User: One loop of my target has a methionine set among acidic residues, near a helix carrying a lysine. The protein is a DUF7878 domain-containing protein from Enterobacteriaceae, and I have a 65-residue minibinder design for it.

Target: MERIPGKCEMIIHYKNLSLGALSEGPQLLAEVEGELIISIRGESIFSEKGILLLEFAKEVSSWLSSDNDVFLYESMDFEDSPIIFFQKQPNGLWLIGSAWDRKTYPDIMSDVLKEACKSFINELVDDLKSYGLDCKCYLQSL

Starting binder: NSFLDRMIAILKQQIDDLIDEINREPGSLSPGELDAKLNQLMGLYYAEREVEREAAREAAEAARQ

A model of the two together, with the target as the first chain:
Amino acid sequence: MERIPGKCEMIIHYKNLSLGALSEGPQLLAEVEGELIISIRGESIFSEKGILLLEFAKEVSSWLSSDNDVFLYESMDFEDSPIIFFQKQPNGLWLIGSAWDRKTYPDIMSDVLKEACKSFINELVDDLKSYGLDCKCYLQSL
Amino acid sequence: NSFLDRMIAILKQQIDDLIDEINREPGSLSPGELDAKLNQLMGLYYAEREVEREAAREAAEAARQ
Repeated sequence: MERIPGKCEMIIHYKNLSLGALSEGPQLLAEVEGELIISIRGESIFSEKGILLLEFAKEVSSWLSSDNDVFLYESMDFEDSPIIFFQKQPNGLWLIGSAWDRKTYPDIMSDVLKEACKSFINELVDDLKSYGLDCKCYLQSL
Repeated sequence: NSFLDRMIAILKQQIDDLIDEINREPGSLSPGELDAKLNQLMGLYYAEREVEREAAREAAEAARQ
């Protein structure tokens, strides 16, 4: 019998999902908003309202699909850019940080980071599906 | 401000036209073509939102008269 550890090292999630007009189409990228929250080891390292969650998901899915060593999220609603970054280091661990905080997290395993990203995307897809909205066509296949 | 109002109207029309273009034949776009058009669409949305913010700033300034 296997016991699953009860604690995730990294979590990307959101709250207060806000939809504009409930209309199918590419305009969803600009209408799906919420508070994006990134936590590492129980510490919130990023929390911001008014994030275009589907746009963020699109950018993350493209990065996951490309297998690039750098992810930069730039949102033109914010003067600082990028507001979130992931960078693979020579030792194979990922450096994670944001423009709001000088503290960075240089020791995140690749599978931990990628699973957090996939879980966020899947949660958002499922939430939108519960409203009758299919957003998968705007995301890269994982 | 009539200039900013005209800019907003133009940007909204460009957004609508691009949405229609993307939706015209969804299977006819390659994944790369779709991604490029979605990025273009987000650029138009960000431009439109910036003009809306500028118009709101000017309206607030005028209201202080």

How does the binder sit?

Advisor: All structures and binding outcomes here are predictions, not measurements. The binder's first helix touches target Pro26 and Gln27. Its second runs from target Lys58 past Leu29 and Ala30 to the loop holding Met76 and Asp77. Each mutant is compared with the template, the best binder so far.

User: After changing asparagine 23 to glutamine, tyrosine 45 to valine and arginine 49 to leucine, how well does it bind?

Advisor: Probably far less well, with no reliable pose predicted. In the template, Tyr45 rests on target Gln27 and Ala30, and Arg49 forms salt bridges with target Glu33 and Asp77. Valine is shorter and leucine uncharged, so either could matter. Binder Asn23 only grazes the target.

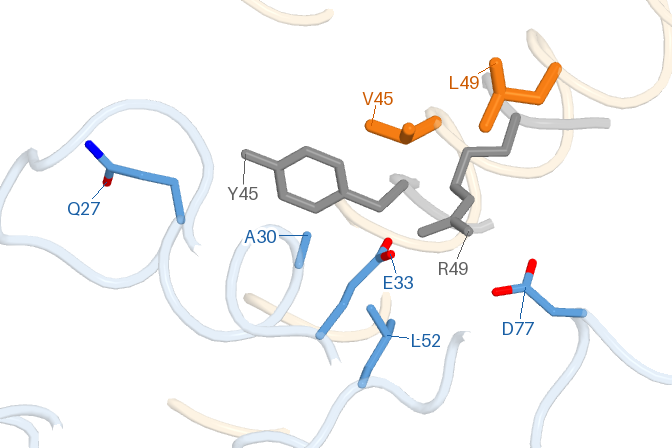
Arginine 49 to leucine and tyrosine 45 to valine on the template's pose, with old side chains gray, new ones orange, and target residues including Ala30 and Asp77 blue. The close-ups each come from a single predicted structure, whose polar contacts are dashed; the description keeps to bonds found in a majority of the models.

User: Is binding diminished with tyrosine 45 to histidine and arginine 49 to lysine?

Advisor: Yes, the prediction falls sharply and the placement is uncertain. Lysine keeps the charge, so charge at binder position 49 is not enough to save this mutant. Arginine's broader hydrogen bonding or tyrosine's larger ring may be missed.

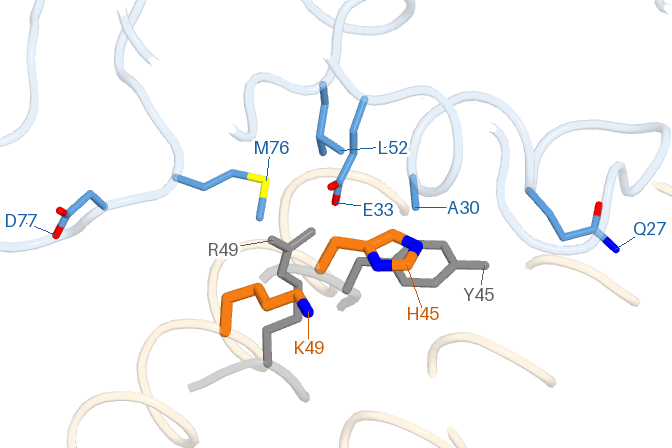
Arginine 49 to lysine and tyrosine 45 to histidine, near target Ala30, Glu33 and Asp77.

User: Can I order asparagine 23 to serine, aspartate 35 to asparagine and tyrosine 46 to phenylalanine without losing binding?

Advisor: Yes, predicted binding improves, and this becomes the template. Binder Phe46 gives up tyrosine's hydrogen bond to target Glu55 and lies against Ser75 and Met76. Binder Asn35 replaces a salt bridge to target Lys58 with hydrogen bonds to Lys58 and Gln140, while Ser23 still hardly touches. A less polar ring may suit the methionine, though the mutations share the credit.

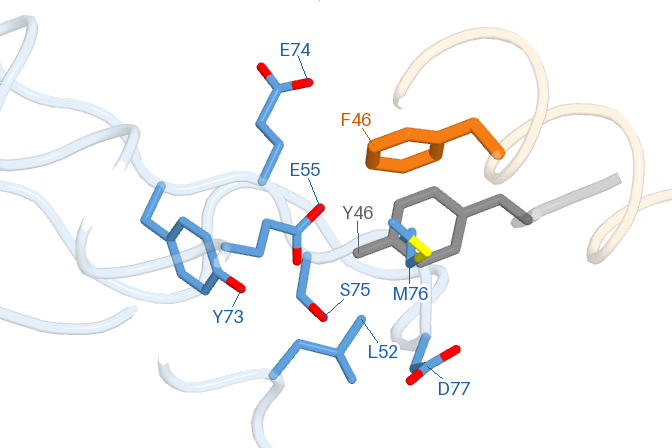
Tyrosine 46 to phenylalanine, near target Glu55, Ser75 and Met76.

User: How does it bind after alanine 9 to proline and proline 26 to leucine?

Advisor: Probably better, so both carry forward. Binder Leu26 reaches target Cys137, where proline had no lasting contact, although binder Leu34 loses its hold there. The new nonpolar contact may help. Binder position 9 stays off the interface, so contacts cannot explain any effect it has.

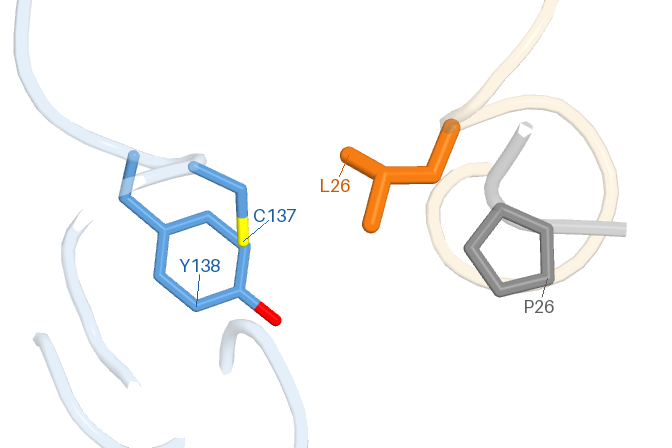
Binder proline 26 to leucine, near target Cys137 and Tyr138.

User: Do asparagine 35 to glutamate, leucine 38 to tyrosine and leucine 41 to valine diminish binding?

Advisor: Yes, greatly in the prediction, which finds no dependable pose. Binder Leu38 fits among target Leu29, Lys58 and Tyr138, and binder Leu41 covers target Pro26. Tyrosine may crowd the first spot and valine fall short of the second. Glutamate also alters a hydrogen-bonding partner of target Lys58 and Ser62.

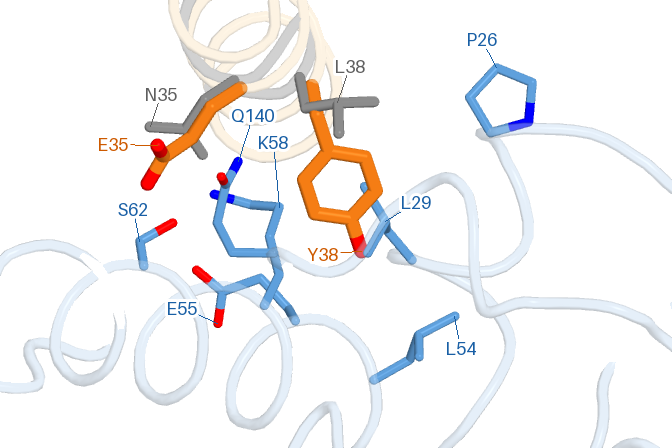
Leucine 38 to tyrosine and asparagine 35 to glutamate on the template's pose, near target Leu29, Lys58 and Ser62.

User: Is it safe to order asparagine 39 to tryptophan with methionine 42 to histidine?

Advisor: No, predicted binding drops steeply and the docking is unresolved. The template's Asn39 hydrogen-bonds to target Lys58, and its Met42 lies across target Leu29, Ala30 and Glu55. Two rigid rings may fit poorly where a small amide and a flexible chain sit.

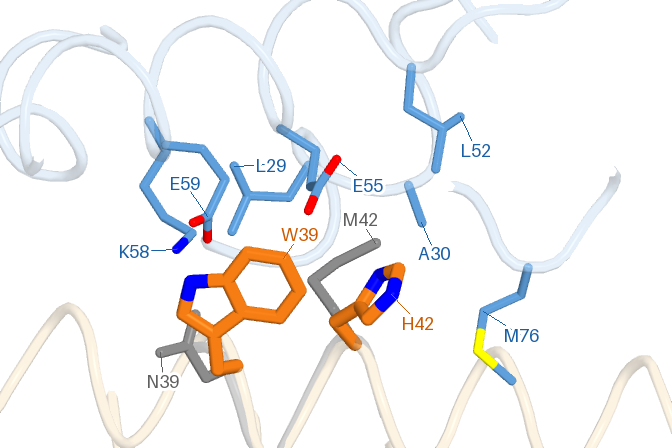
Asparagine 39 to tryptophan and methionine 42 to histidine on the template's pose, near target Leu29, Glu55 and Lys58.

User: How does it fare with isoleucine 19 to arginine, leucine 34 to phenylalanine and tyrosine 45 to arginine?

Advisor: Probably much worse, without a trustworthy pose. Binder Ile19 sits against target Pro26 and Gln27, and Tyr45 against target Ala30. Arginines would bring charge to largely nonpolar contacts, a plausible cost. Binder Leu34 only brushes target Cys137.

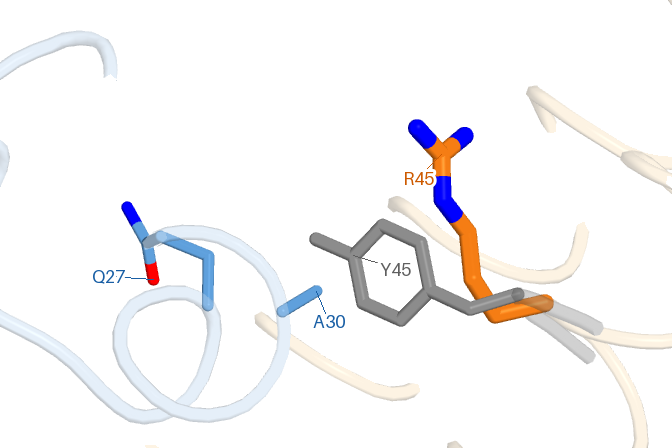
Tyrosine 45 to arginine on the template's pose, near target Gln27 and Ala30.

User: Is binding reduced by leucine 41 to asparagine and tyrosine 45 to phenylalanine?

Advisor: Yes, it is predicted to be much weaker, with no settled placement. Asparagine puts a polar amide against the hydrocarbon ring of target Pro26. Phenylalanine keeps a ring for target Ala30, so I suspect position 41 more, but the missing hydroxyl could matter too.

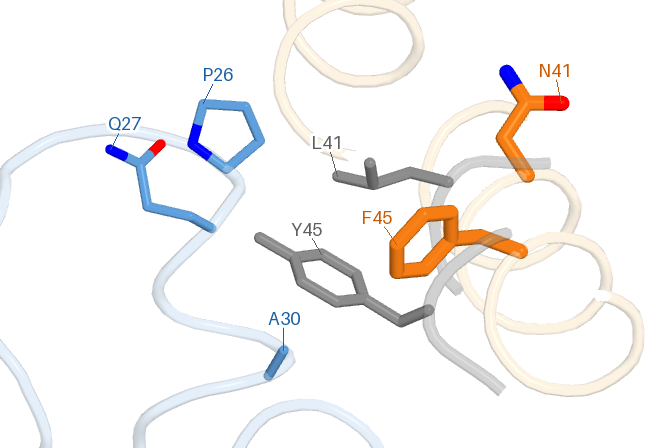
Tyrosine 45 to phenylalanine and leucine 41 to asparagine on the template's pose, near target Pro26 and Ala30.

User: Can I order asparagine 35 to glutamate with tyrosine 45 to histidine and keep binding?

Advisor: No, expect a large drop, and the model cannot place it reliably. Glutamate may be too long to reproduce the hydrogen bonds to target Lys58 and Ser62, and histidine offers target Ala30 a smaller, more polar ring. Both appear in earlier losing mutants, but neither alone.

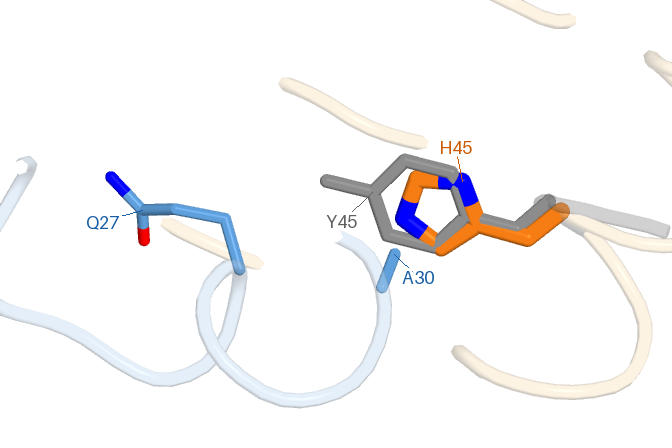
Tyrosine 45 to histidine on the template's pose, near target Gln27 and Ala30.

User: After serine 23 to asparagine and asparagine 39 to aspartate, how well does it bind?

Advisor: Probably far better, and this is the new template. Binder Asp39 turns a hydrogen bond to target Lys58 into a salt bridge, while the restored Asn23 only skims target Gly25 and Pro26. Binder Met42 and Tyr45 gain contact with target Met76, Leu34 takes over Cys137 from Leu26, and Asn35 releases Lys58 and Ser62. The charge pair is the likelier cause, though it is not isolated.

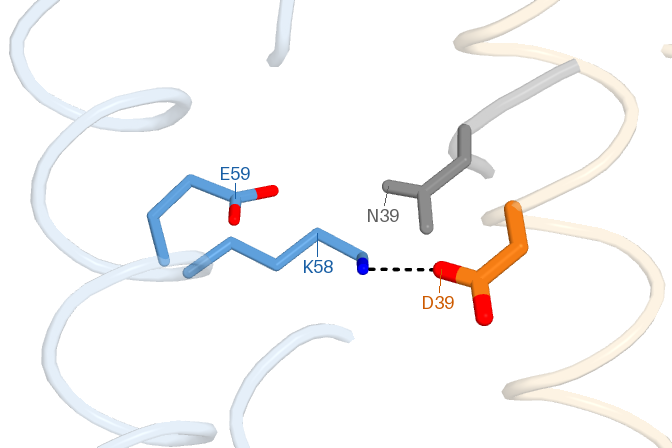
Asparagine 39 to aspartate, near target Lys58 and Glu59.

User: Is binding diminished with phenylalanine 46 to tyrosine and arginine 49 to phenylalanine?

Advisor: Yes, predicted binding is lower. Binder Tyr46 regains the hydrogen bond to target Glu55 but leaves Glu74 and Ser75. Binder Phe49 still touches target Met76 but cannot keep arginine's salt bridge to Asp77. Binder Met42 and Tyr45 also slip off Met76, so the new hydrogen bond apparently fails to cover the losses.

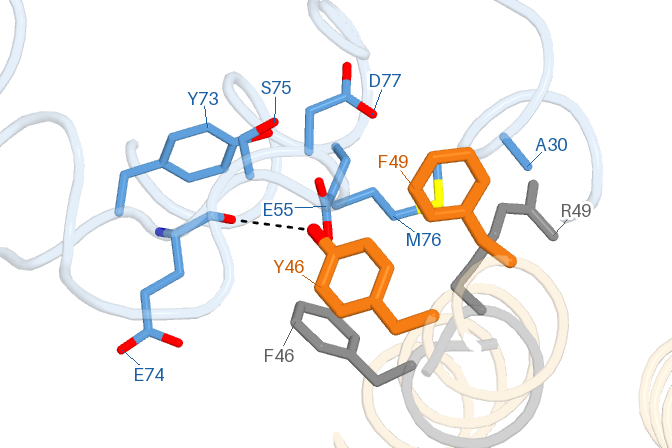
Phenylalanine 46 to tyrosine and arginine 49 to phenylalanine, near target Glu55, Met76 and Asp77.

User: Could I order leucine 41 to alanine with arginine 49 to phenylalanine without worry?

Advisor: No, binding likely drops a long way, and no clear pose emerges. The previous mutant holds a pose with the same Phe49, which casts suspicion on alanine leaving target Pro26 uncovered. The two also differ at binder position 46, so that remains an inference.

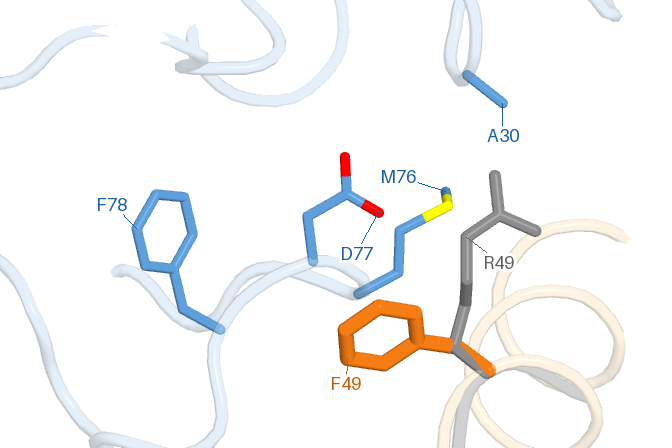
Arginine 49 to phenylalanine on the template's pose, near target Met76 and Asp77.

User: What happens with leucine 38 to alanine, aspartate 39 to proline and tyrosine 45 to glutamate?

Advisor: It probably binds far less well, and its position is undetermined. Alanine shrinks the side chain meeting target Lys58 and Tyr138. Proline removes the charge facing Lys58 and may kink the binder's helix, while glutamate replaces the ring on target Ala30 and Met76. Any could be responsible.

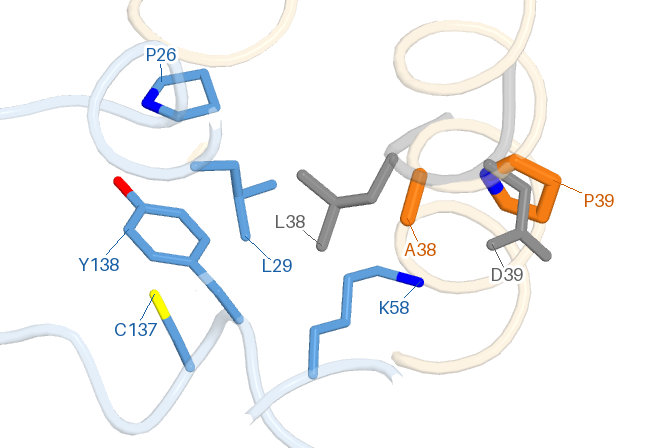
Leucine 38 to alanine and aspartate 39 to proline on the template's pose, near target Lys58 and Tyr138.

User: Do isoleucine 19 to leucine and leucine 38 to alanine weaken binding?

Advisor: Yes, by a wide predicted margin. Binder Leu19 keeps target Gln27 but loses Pro26. Binder Ala38 touches target Pro26 and Tyr138 but no longer Lys58. Both residues remain nonpolar, which suggests that shape and size matter here too.

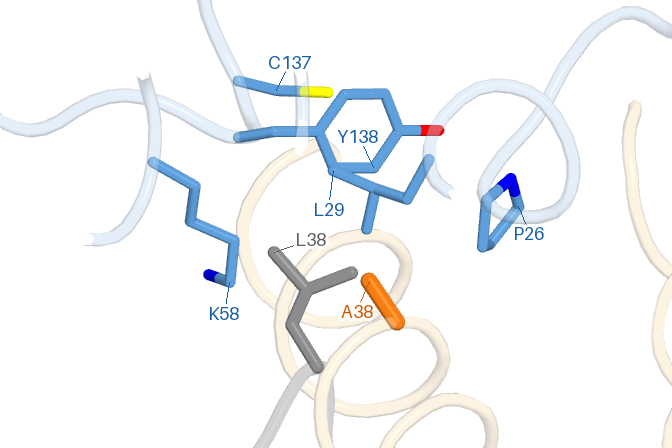
Leucine 38 to alanine, near target Pro26, Lys58 and Tyr138.

User: Can I safely order asparagine 35 to histidine, aspartate 39 to glutamine and methionine 42 to lysine?

Advisor: No, a large loss is predicted. Binder Lys42 forms salt bridges with target Glu55 and Glu59 and a hydrogen bond to the Glu74 backbone, but abandons methionine's packing on Leu29 and Met76. Binder Gln39 offers target Lys58 only a hydrogen bond, and His35 loses the one to target Gln140. The new charge pairs seem not to repay these losses.

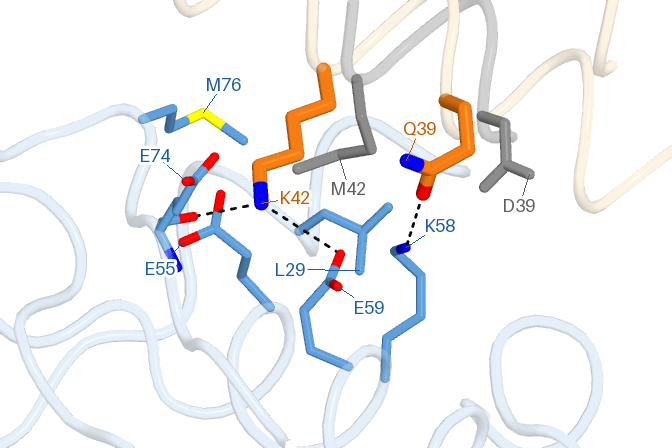
Methionine 42 to lysine and aspartate 39 to glutamine, near target Glu55, Lys58 and Glu59.

User: How well does it bind after leucine 41 to phenylalanine, tyrosine 45 to glutamate and arginine 53 to aspartate?

Advisor: Probably much less well, with no credible pose. Binder Arg53 hydrogen-bonds to the backbone of target Met76 and lies against Glu79, an acidic loop likely to repel aspartate. Glutamate adds more negative charge near it, and phenylalanine may be too bulky over target Pro26.

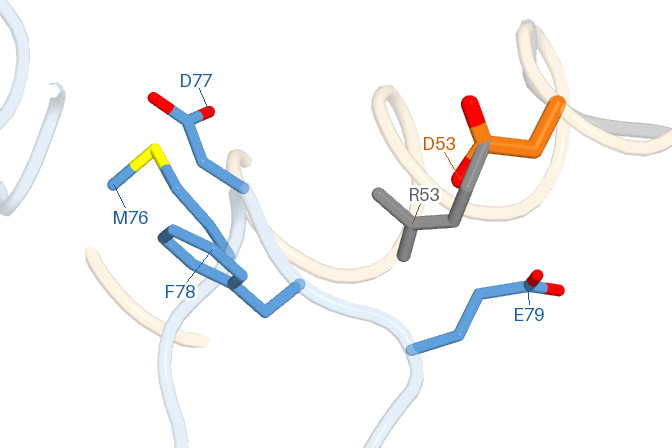
Arginine 53 to aspartate on the template's pose, near target Met76, Asp77 and Glu79.

User: Is binding diminished by asparagine 23 to tryptophan, leucine 38 to glutamate and phenylalanine 46 to leucine?

Advisor: Yes, severely in the prediction, and the arrangement is uncertain. Glutamate could pair with target Lys58, but would replace nonpolar packing against it and Tyr138. Leucine lacks the flat face that meets target Glu74, Ser75 and Met76, and tryptophan may crowd target Pro26.

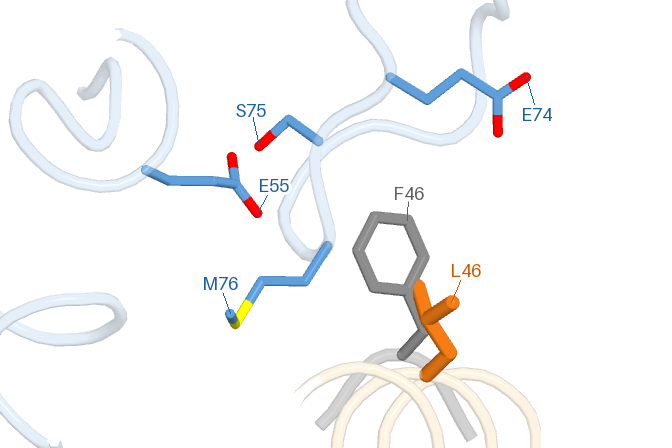
Phenylalanine 46 to leucine on the template's pose, near target Glu74, Ser75 and Met76.

User: Can I order aspartate 39 to serine with tyrosine 45 to leucine without losing binding?

Advisor: No, binding is expected to fall substantially. Binder Ser39 hydrogen-bonds to target Lys58 in place of the salt bridge. Binder Leu45 scarcely reaches target Ala30 and loses Met76, as does binder Met42. Both lost charge and lost reach may contribute.

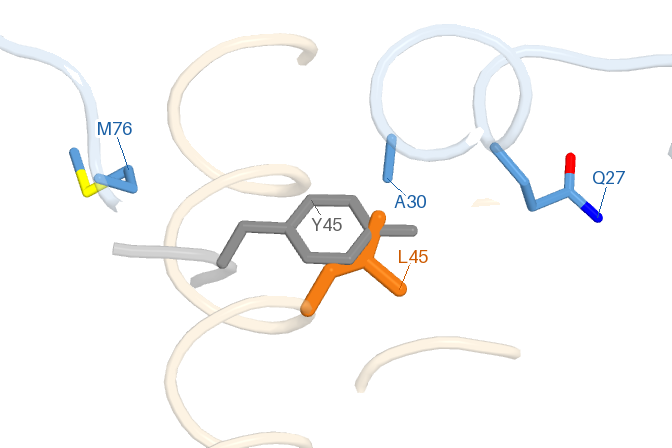
Tyrosine 45 to leucine, near target Ala30 and Met76.

User: Which design comes out best?

Advisor: The template from the serine 23 to asparagine and asparagine 39 to aspartate mutant, predicted to bind far better than the start, with a confidently modelled interface. It differs from the start at Pro9, Leu26, Asn35, Asp39 and Phe46.

Final binder: NSFLDRMIPILKQQIDDLIDEINRELGSLSPGELNAKLDQLMGLYFAEREVEREAAREAAEAARQ

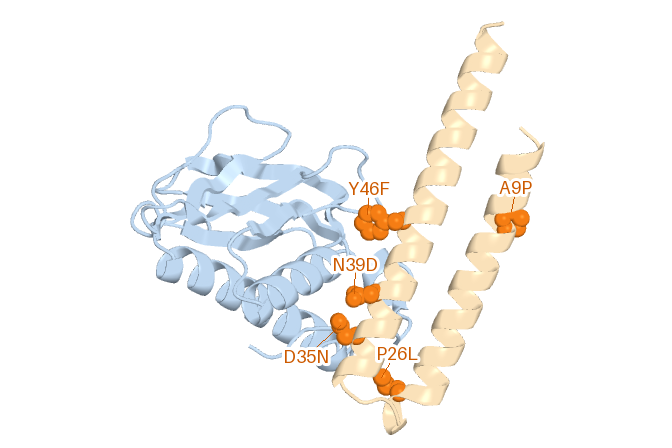
The final complex, with the target pale blue, the binder pale orange and side chains that differ from the start as orange spheres.

User: What does this target want from a binder?

Advisor: The predictions favor close nonpolar packing with charges at either end. Binder Ile19, Ile22 and Leu41 cover target Pro26, and Leu38 meets target Lys58 and Tyr138. Flexible Met42 and aromatic Tyr45 and Phe46 gather around target Met76.

At one end, they favor an acidic Asp39 facing target Lys58, with a small amide at binder position 35 reaching Gln140. At the other, binder Arg49, Arg53 and Arg57 face the acidic loop containing Asp77 and Glu79.

They disfavor shrinking, enlarging or adding charge to the packing residues, and removing the charges that complement the target. Every mutant replacing binder Leu38, Leu41, Met42, Tyr45 or Arg49 scores worse in prediction, but mutations always come in combination, so each position's share is inferred.